# Tuning a minibinder against an Anoxybacter helix-turn-helix protein

The starting design is a 76-residue minibinder with three helices and a long, glutamate-rich loop between the second and third. Its target is an HTH cro/C1-type domain-containing protein from Anoxybacter fermentans, possibly a single domain of it. How the two sit together is unclear at the outset, because the binder cannot be placed on the target with any confidence.

Target sequence: MKVNLEKLKNFLEERGWNEVIFARKMDLDYSYVYRVMRGQRGVGIKFLTRLIKLCDQNKLNFRDFIYLE

Starting binder sequence: QSREILERGLDVLDKFKEKKLLESPLFRRILRAFFRLASKANGEPDEEEEEEEEEESIAELEEELRRLIEEFERQQ

The two are predicted to dock like this:
Amino acid sequence: MKVNLEKLKNFLEERGWNEVIFARKMDLDYSYVYRVMRGQRGVGIKFLTRLIKLCDQNKLNFRDFIYLE
Amino acid sequence: QSREILERGLDVLDKFKEKKLLESPLFRRILRAFFRLASKANGEPDEEEEEEEEEESIAELEEELRRLIEEFERQQ
Repeated sequence: MKVNLEKLKNFLEERGWNEVIFARKMDLDYSYVYRVMRGQRGVGIKFLTRLIKLCDQNKLNFRDFIYLE
Repeated sequence: QSREILERGLDVLDKFKEKKLLESPLFRRILRAFFRLASKANGEPDEEEEEEEEEESIAELEEELRRLIEEFERQQ
């Protein structure tokens, strides 16, 4: 399973959120989010858990941001 | 071939969202089992540094996810 970072970046742009705002919304460390968004670090269970909750809060389907390969 | 059980796992996770059960322990267990299997099947390391667990085989991870899915289905 992989996270579609392009779709995630499009969502952030659509909402007008920079990565500092995104990390705050995800309740995650900024440095961790910074590396994830640049493909420098893989996604962990903490990131996925927070992403699913964020998607629910914004009435988005989290499956749109992940795919099986 | 873990693809089938992973797709079943995604369907179950959607049902937790639809029922607003995202804070339930079963949701967290299923999500964890799902992610561990998906990461193992792709050869990707687990990025959660605070969780140091014994290495499990793909077959063991598949069985764990299947058991949790069946537990959810019995509660329906």

All structures and binding changes here are computed, not measured. Each variant is built on the best design so far, called the parent, and compared with it. Mutations are always in the binder.

## K17R/E49D

Predicted affinity after K17R/E49D stands far above that of the starting design. The binder now takes a definite position, with R17 on its first helix lying against target D56 and forming a salt bridge with it. Binder D49, in the acidic loop, makes no lasting contact.

Arginine's broad, flat charged group pairs well with a carboxylate, which makes R17 the tempting explanation. The two mutations arrive together, though, so neither can claim the gain alone. Both carry forward.

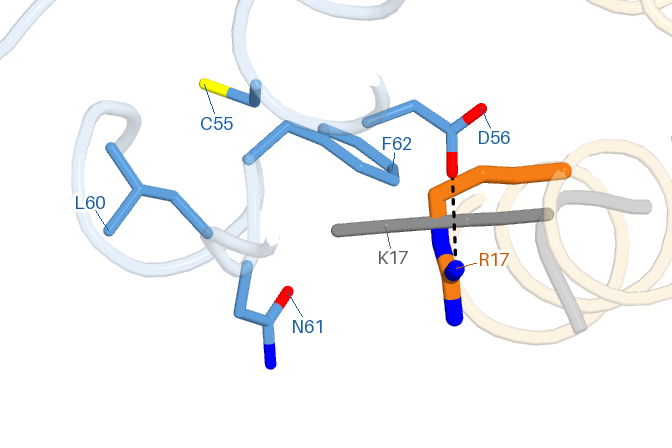
K17R near target D56 and F62, with the old side chain in gray, the new one in orange and target residues in blue. These views use one predicted model apiece and draw its polar contacts as dashes; the text follows the consensus of the predictions, so the two can differ.

## S39F

Against the target, the S39F form is predicted to perform worse than the parent. The serine, on helix 2, has no stable partner, whereas phenylalanine reaches target M1, G44 and L48. Neighboring binder F35 also picks up L48.

Elsewhere, binder E7, D14 and L31 lose their contacts with target L68, F62 and L48, respectively. The added ring may make room for itself at the expense of the wider fit. S39 stays.

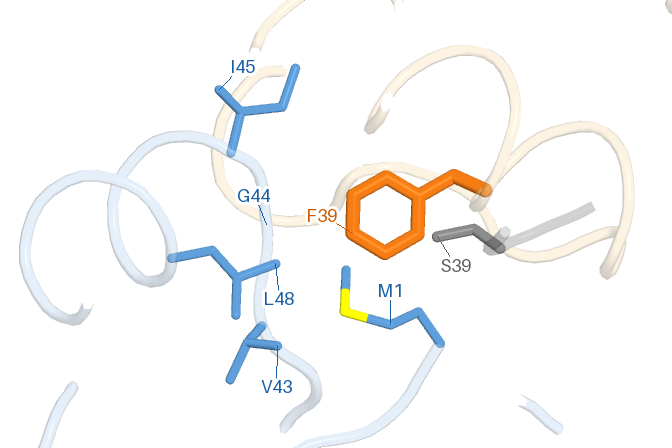
S39F among target M1, G44 and L48.

## E63A

With E63A, the binder is expected to bind about as well as the parent. This position is on helix 3, and neither glutamate nor alanine engages the target from there. Binder E48 loses its contact with target G44 and its hydrogen bonds to target Y32 and the K46 backbone, apparently at little cost. The mutation is not kept.

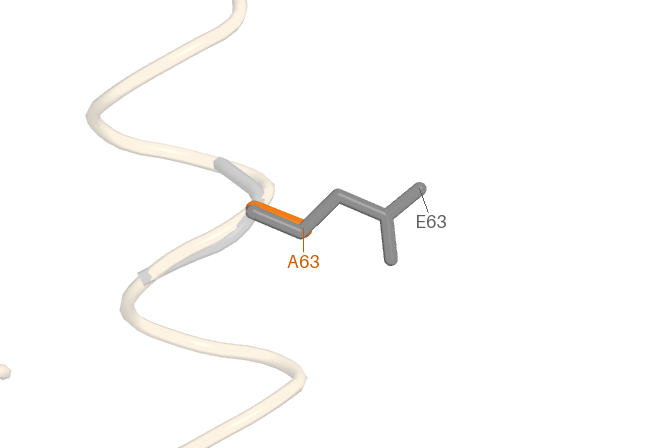
E63A, with no target residue close enough to show.

## D14G/K15Q

The D14G/K15Q variant's modelled affinity is lower than the parent's. On helix 1, D14 rests against target F62, which glycine only grazes. Binder position 15 has no regular partner either way, and binder L31 gains a contact with target I52.

Glycine removes a side chain's packing surface and tends to destabilize helices, so it is a plausible cause, although K15Q may contribute. Both mutations are dropped.

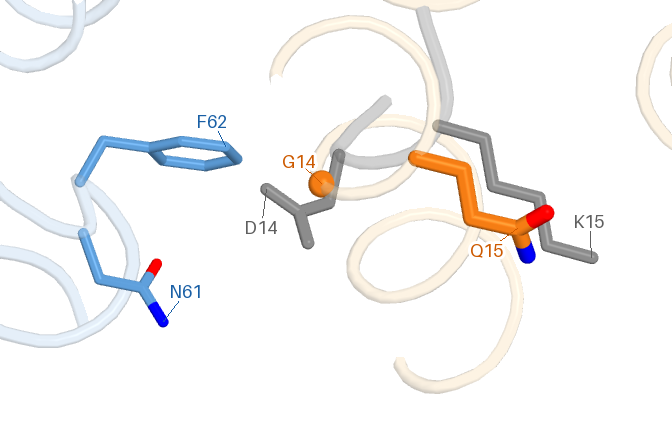
D14G/K15Q beside target N61 and F62.

## E47D

E47D on the binder leaves predicted binding roughly flat against the parent. The loop glutamate only brushes target R41 and G42. The shorter aspartate settles against target R41 and G44 and forms a salt bridge with R41, while binder E48 loses its hydrogen bond to target Y32. These changes may cancel, or such loop contacts may simply be worth little. The parent keeps E47.

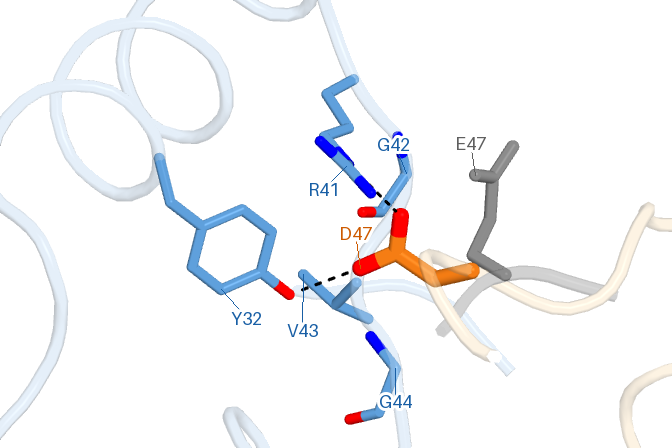
E47D near target Y32, R41, G42 and G44.

## L10K

L10K seems to diminish predicted affinity sharply. In the parent, this helix 1 leucine lies against target R63 and L68. With lysine, the binder can no longer be placed reliably at all. A likely reason is that a positive charge fits poorly between a greasy leucine and an arginine that is itself positive. L10 stays.

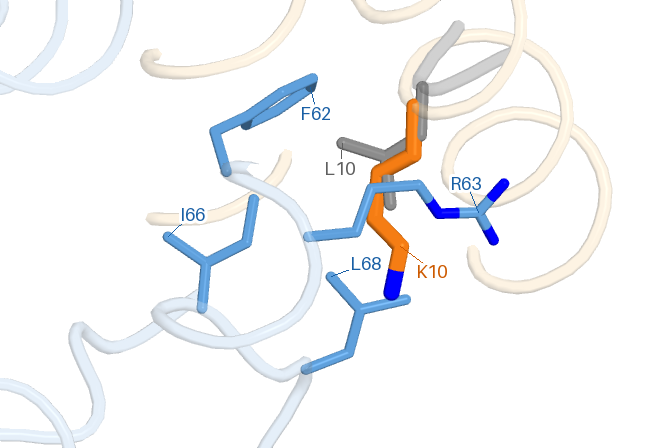
L10K with target F62, R63, I66 and L68.

## F35V/E50I

Computed affinity after F35V/E50I stands above the parent's. On helix 2, F35 contacts target M1, V43 and G44. Valine keeps G44 and otherwise turns to I45 and L48, two aliphatic residues on a target helix. Binder position 50, in the loop, finds no consistent partner before or after.

A compact, branched side chain may nest against that helix better than a large ring, but its effect is not separated from that of E50I. Both join the parent.

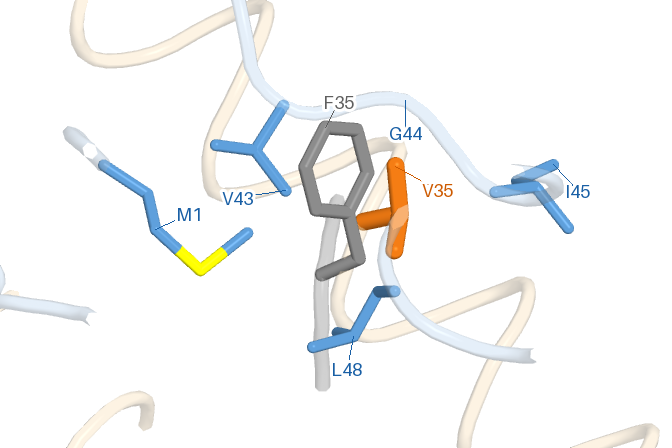
F35V with target M1, V43, G44, I45 and L48.

## F34Y

The F34Y form performs far worse than the parent in the prediction. F34, on helix 2, sits against target M1 and L48, and tyrosine trades L48 for L68. Helix 1 feels the change too: binder L10 moves from target L68 to R63, and the salt bridges from binder E7 and R17 to target R63 and D56 break. New contacts from binder R17 to target F62 and binder E48 to target Y32 do not compensate.

Tyrosine adds only a hydroxyl, which suggests that this hydrophobic site has little tolerance for extra length or polarity. F34 stays.

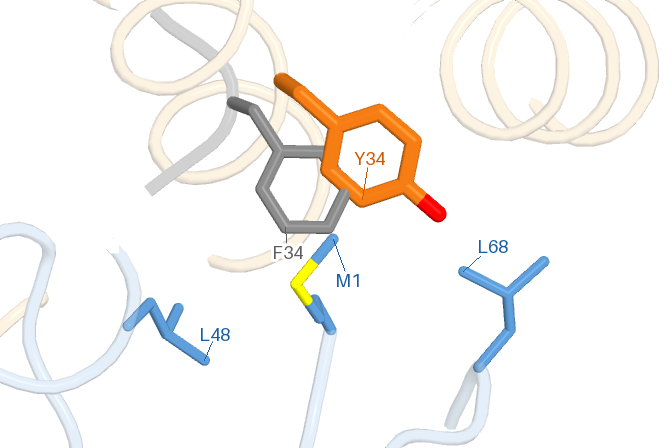
F34Y among target M1, L48 and L68.

## L31A

If L31A is made, the binder is predicted to bind better than the parent. The helix 2 leucine presses on target L48 and T49, while alanine only skims I45 and T49. In exchange, binder L13 reaches target I52 and binder F27 reaches target T49.

The leucine may have been acting as a spacer, holding its neighbors off the surface. A residue can touch the target and still be too large for its place. L31A carries forward.

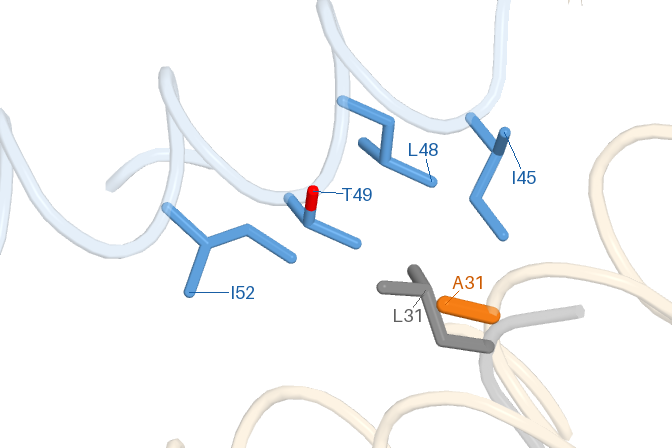
L31A facing target I45, L48, T49 and I52.

## E48P

With E48P, computed binding is about flat relative to the parent. The loop glutamate leans on target K46, and proline gives that up without finding a replacement. Losing both the charge and the contact to so little effect suggests that this position is peripheral. The parent is unchanged.

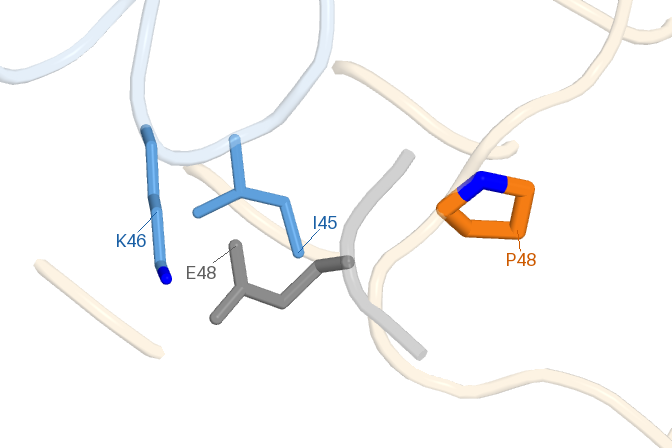
E48P beside target I45 and K46.

## E18Q

E18Q appears to leave predicted affinity essentially intact. Although this helix 1 position is next to binder R17, neither side chain holds on to the target. Consecutive residues in a helix point about 100 degrees apart, so one can join an interface while the next misses it. The mutation is not kept.

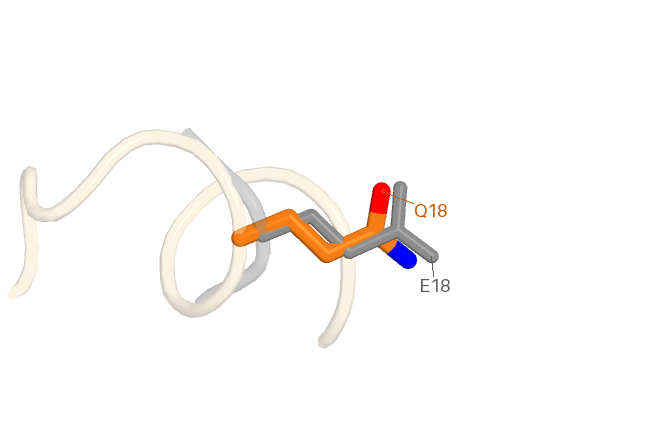
E18Q, with no target residue near enough to draw.

## D14L

Modelled affinity after D14L falls far below the parent's. Leucine keeps the aspartate's contact with target F62 and adds R63. Binder R3 gains packing and a salt bridge with target E69, and binder R17 reaches target I52. However, binder L6 comes off target L68, and binder L13 comes off target I52.

Those lost hydrophobic contacts along helix 1 may outweigh the gains. Together with the earlier glycine variant, this hints that position 14 suits a short polar side chain. D14 stays.

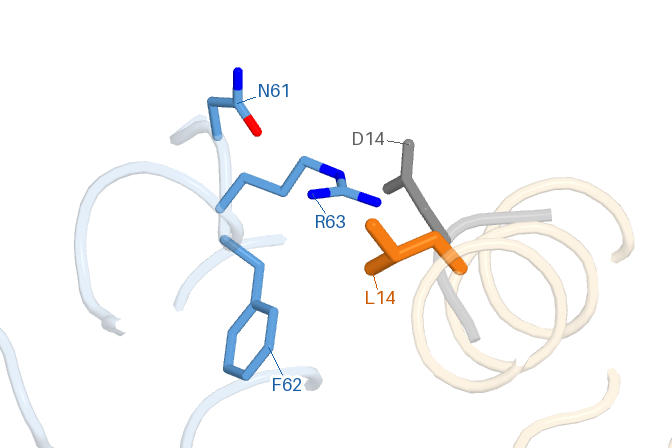
D14L near target N61, F62 and R63.

## L10Q/L22Q

Against the target, the L10Q/L22Q form is predicted to fare far worse than the parent. Binder L10 normally meets target F62 and L68, while binder L22, in the loop after helix 1, meets target I52 and K53. With both glutamines, no dependable arrangement emerges.

Burying polar amides in place of leucines is probably costly, though the damage cannot be divided between the two sites. Neither mutation is kept.

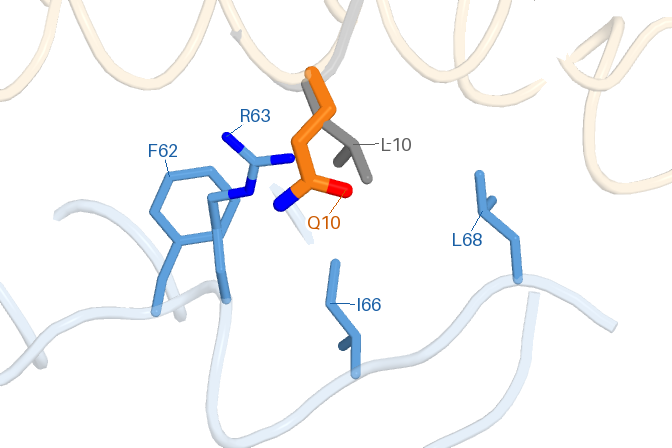
L10Q, with the variant laid onto the parent's pose, near target F62, R63, I66 and L68.

## L10Y/F34K

With L10Y/F34K, the binder is expected to bind far worse than the parent. The parent's contacts from L10 to target F62 and L68, and from F34 to target M1 and L48, give way to a complex too uncertain to interpret.

Tyrosine brings bulk and a hydroxyl to one hydrophobic site, and lysine brings a charge to the other. Either could be responsible, given the earlier variants at these positions. Both are discarded.

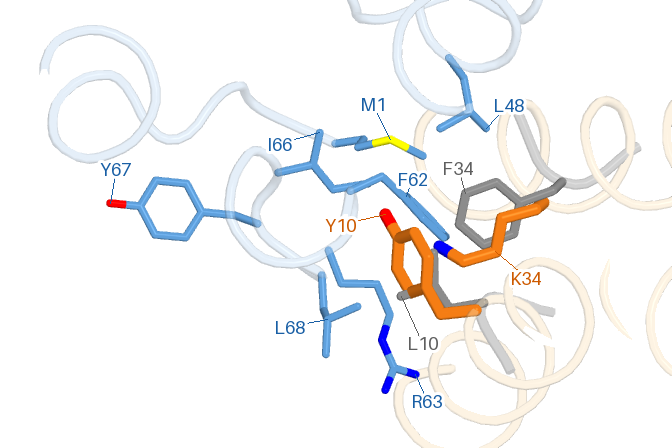
L10Y/F34K with target M1, L48, F62 and L68.

## R28E

The R28E variant's predicted affinity is higher than the parent's. On helix 2, arginine lies against target I45, whereas glutamate makes only glancing contact with target T49. Binder L22 also gains a contact with target D56.

The contacts do not clearly explain the improvement. As with L31A, a smaller side chain near target I45 may let the binder settle, but the charge reversal could matter too. R28E carries forward.

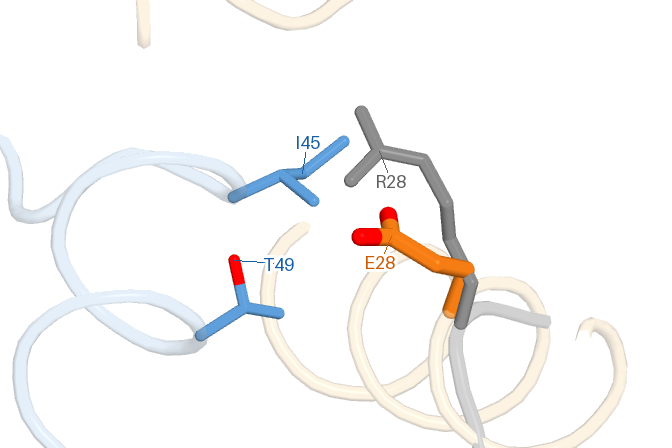
R28E beside target I45 and T49.

## L22K/R32Q

L22K/R32Q comes out with much lower computed affinity than the parent. Binder L22 spans target I52, K53 and D56, while lysine keeps only D56, forming a salt bridge with it. On helix 2, glutamine loses R32's contact with target I45.

The whole binder shifts. Its L10 gains target R63 and I66, and its D14 swaps target F62 for a salt bridge with R63. Its R3 and L13 lose target L68 and I52, respectively. New charge pairs seem a poor substitute for the lost packing, whichever mutation drives the shift. Neither is kept.

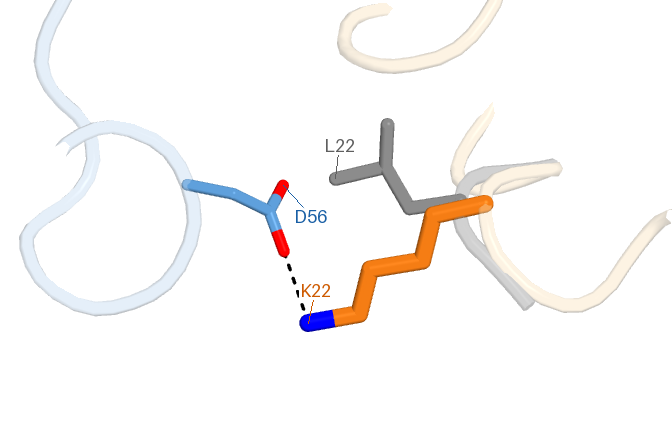
L22K near target D56, with the old binder laid onto the new pose.

## S57T

S57T leaves predicted binding about level with the parent's. Neither serine nor threonine engages the target from this loop position. The salt bridge between binder R17 and target D56 disappears in this variant, a reason for caution about treating that bridge as essential. S57 stays.

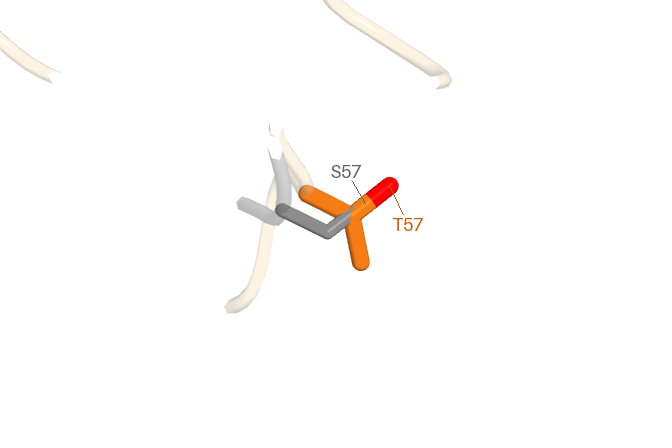
S57T, with no target residue close enough to appear.

## The final design: K17R/R28E/L31A/F35V/E49D/E50I

The best design overall is the R28E variant, which carries all six retained mutations. It has a confidently modelled interface and is predicted to bind far better than the starting design.

Final binder sequence: QSREILERGLDVLDKFREKKLLESPLFERIARAFVRLASKANGEPDEEDIEEEEEESIAELEEELRRLIEEFERQQ

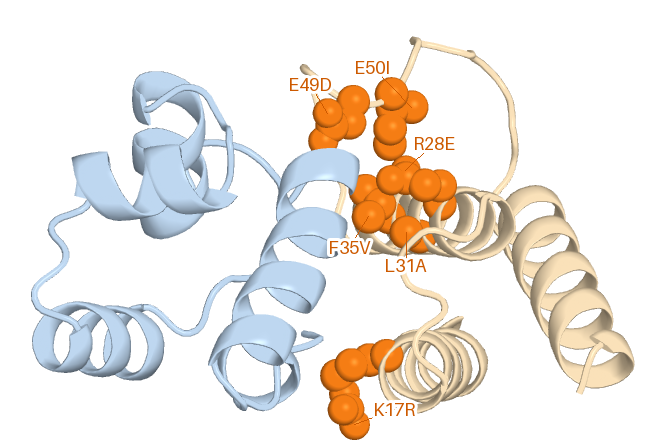
The whole final complex, with the target in pale blue, the binder in pale orange and side chains that differ from the start as orange spheres.

## What this target wants

The predictions favor a hydrophobic face built from two helices and the loop between them. On helix 1, L6 and L10 cover target L68, L10 also meets target F62, and L13 meets target I52. Binder L22 and F27 gather around that same isoleucine, while binder F34 and V35 cover target M1, G44, I45 and L48 between them. The clearest preferences are leucine at binder position 10 and phenylalanine at 34, each supported by a single mutation. Leucine at 22 and valine at 35 look favored too, on evidence from paired mutations.

Size appears to matter as much as greasiness. In the binder, the predictions prefer alanine to leucine at 31, serine to phenylalanine at 39, aspartate to leucine at 14 and glutamate to arginine at 28.

Complementary charges surround this core: binder E7 and D11 pair with target R63, binder R17 with target D56, binder E23 with target K53, and binder E47 with target R41. Their individual value is uncertain, and the single mutations tried in the acidic loop and helix 3 change little.

The predictions argue against putting polar or charged groups into the hydrophobic core, adding bulk to helix 2, or gaining a salt bridge at the price of close packing.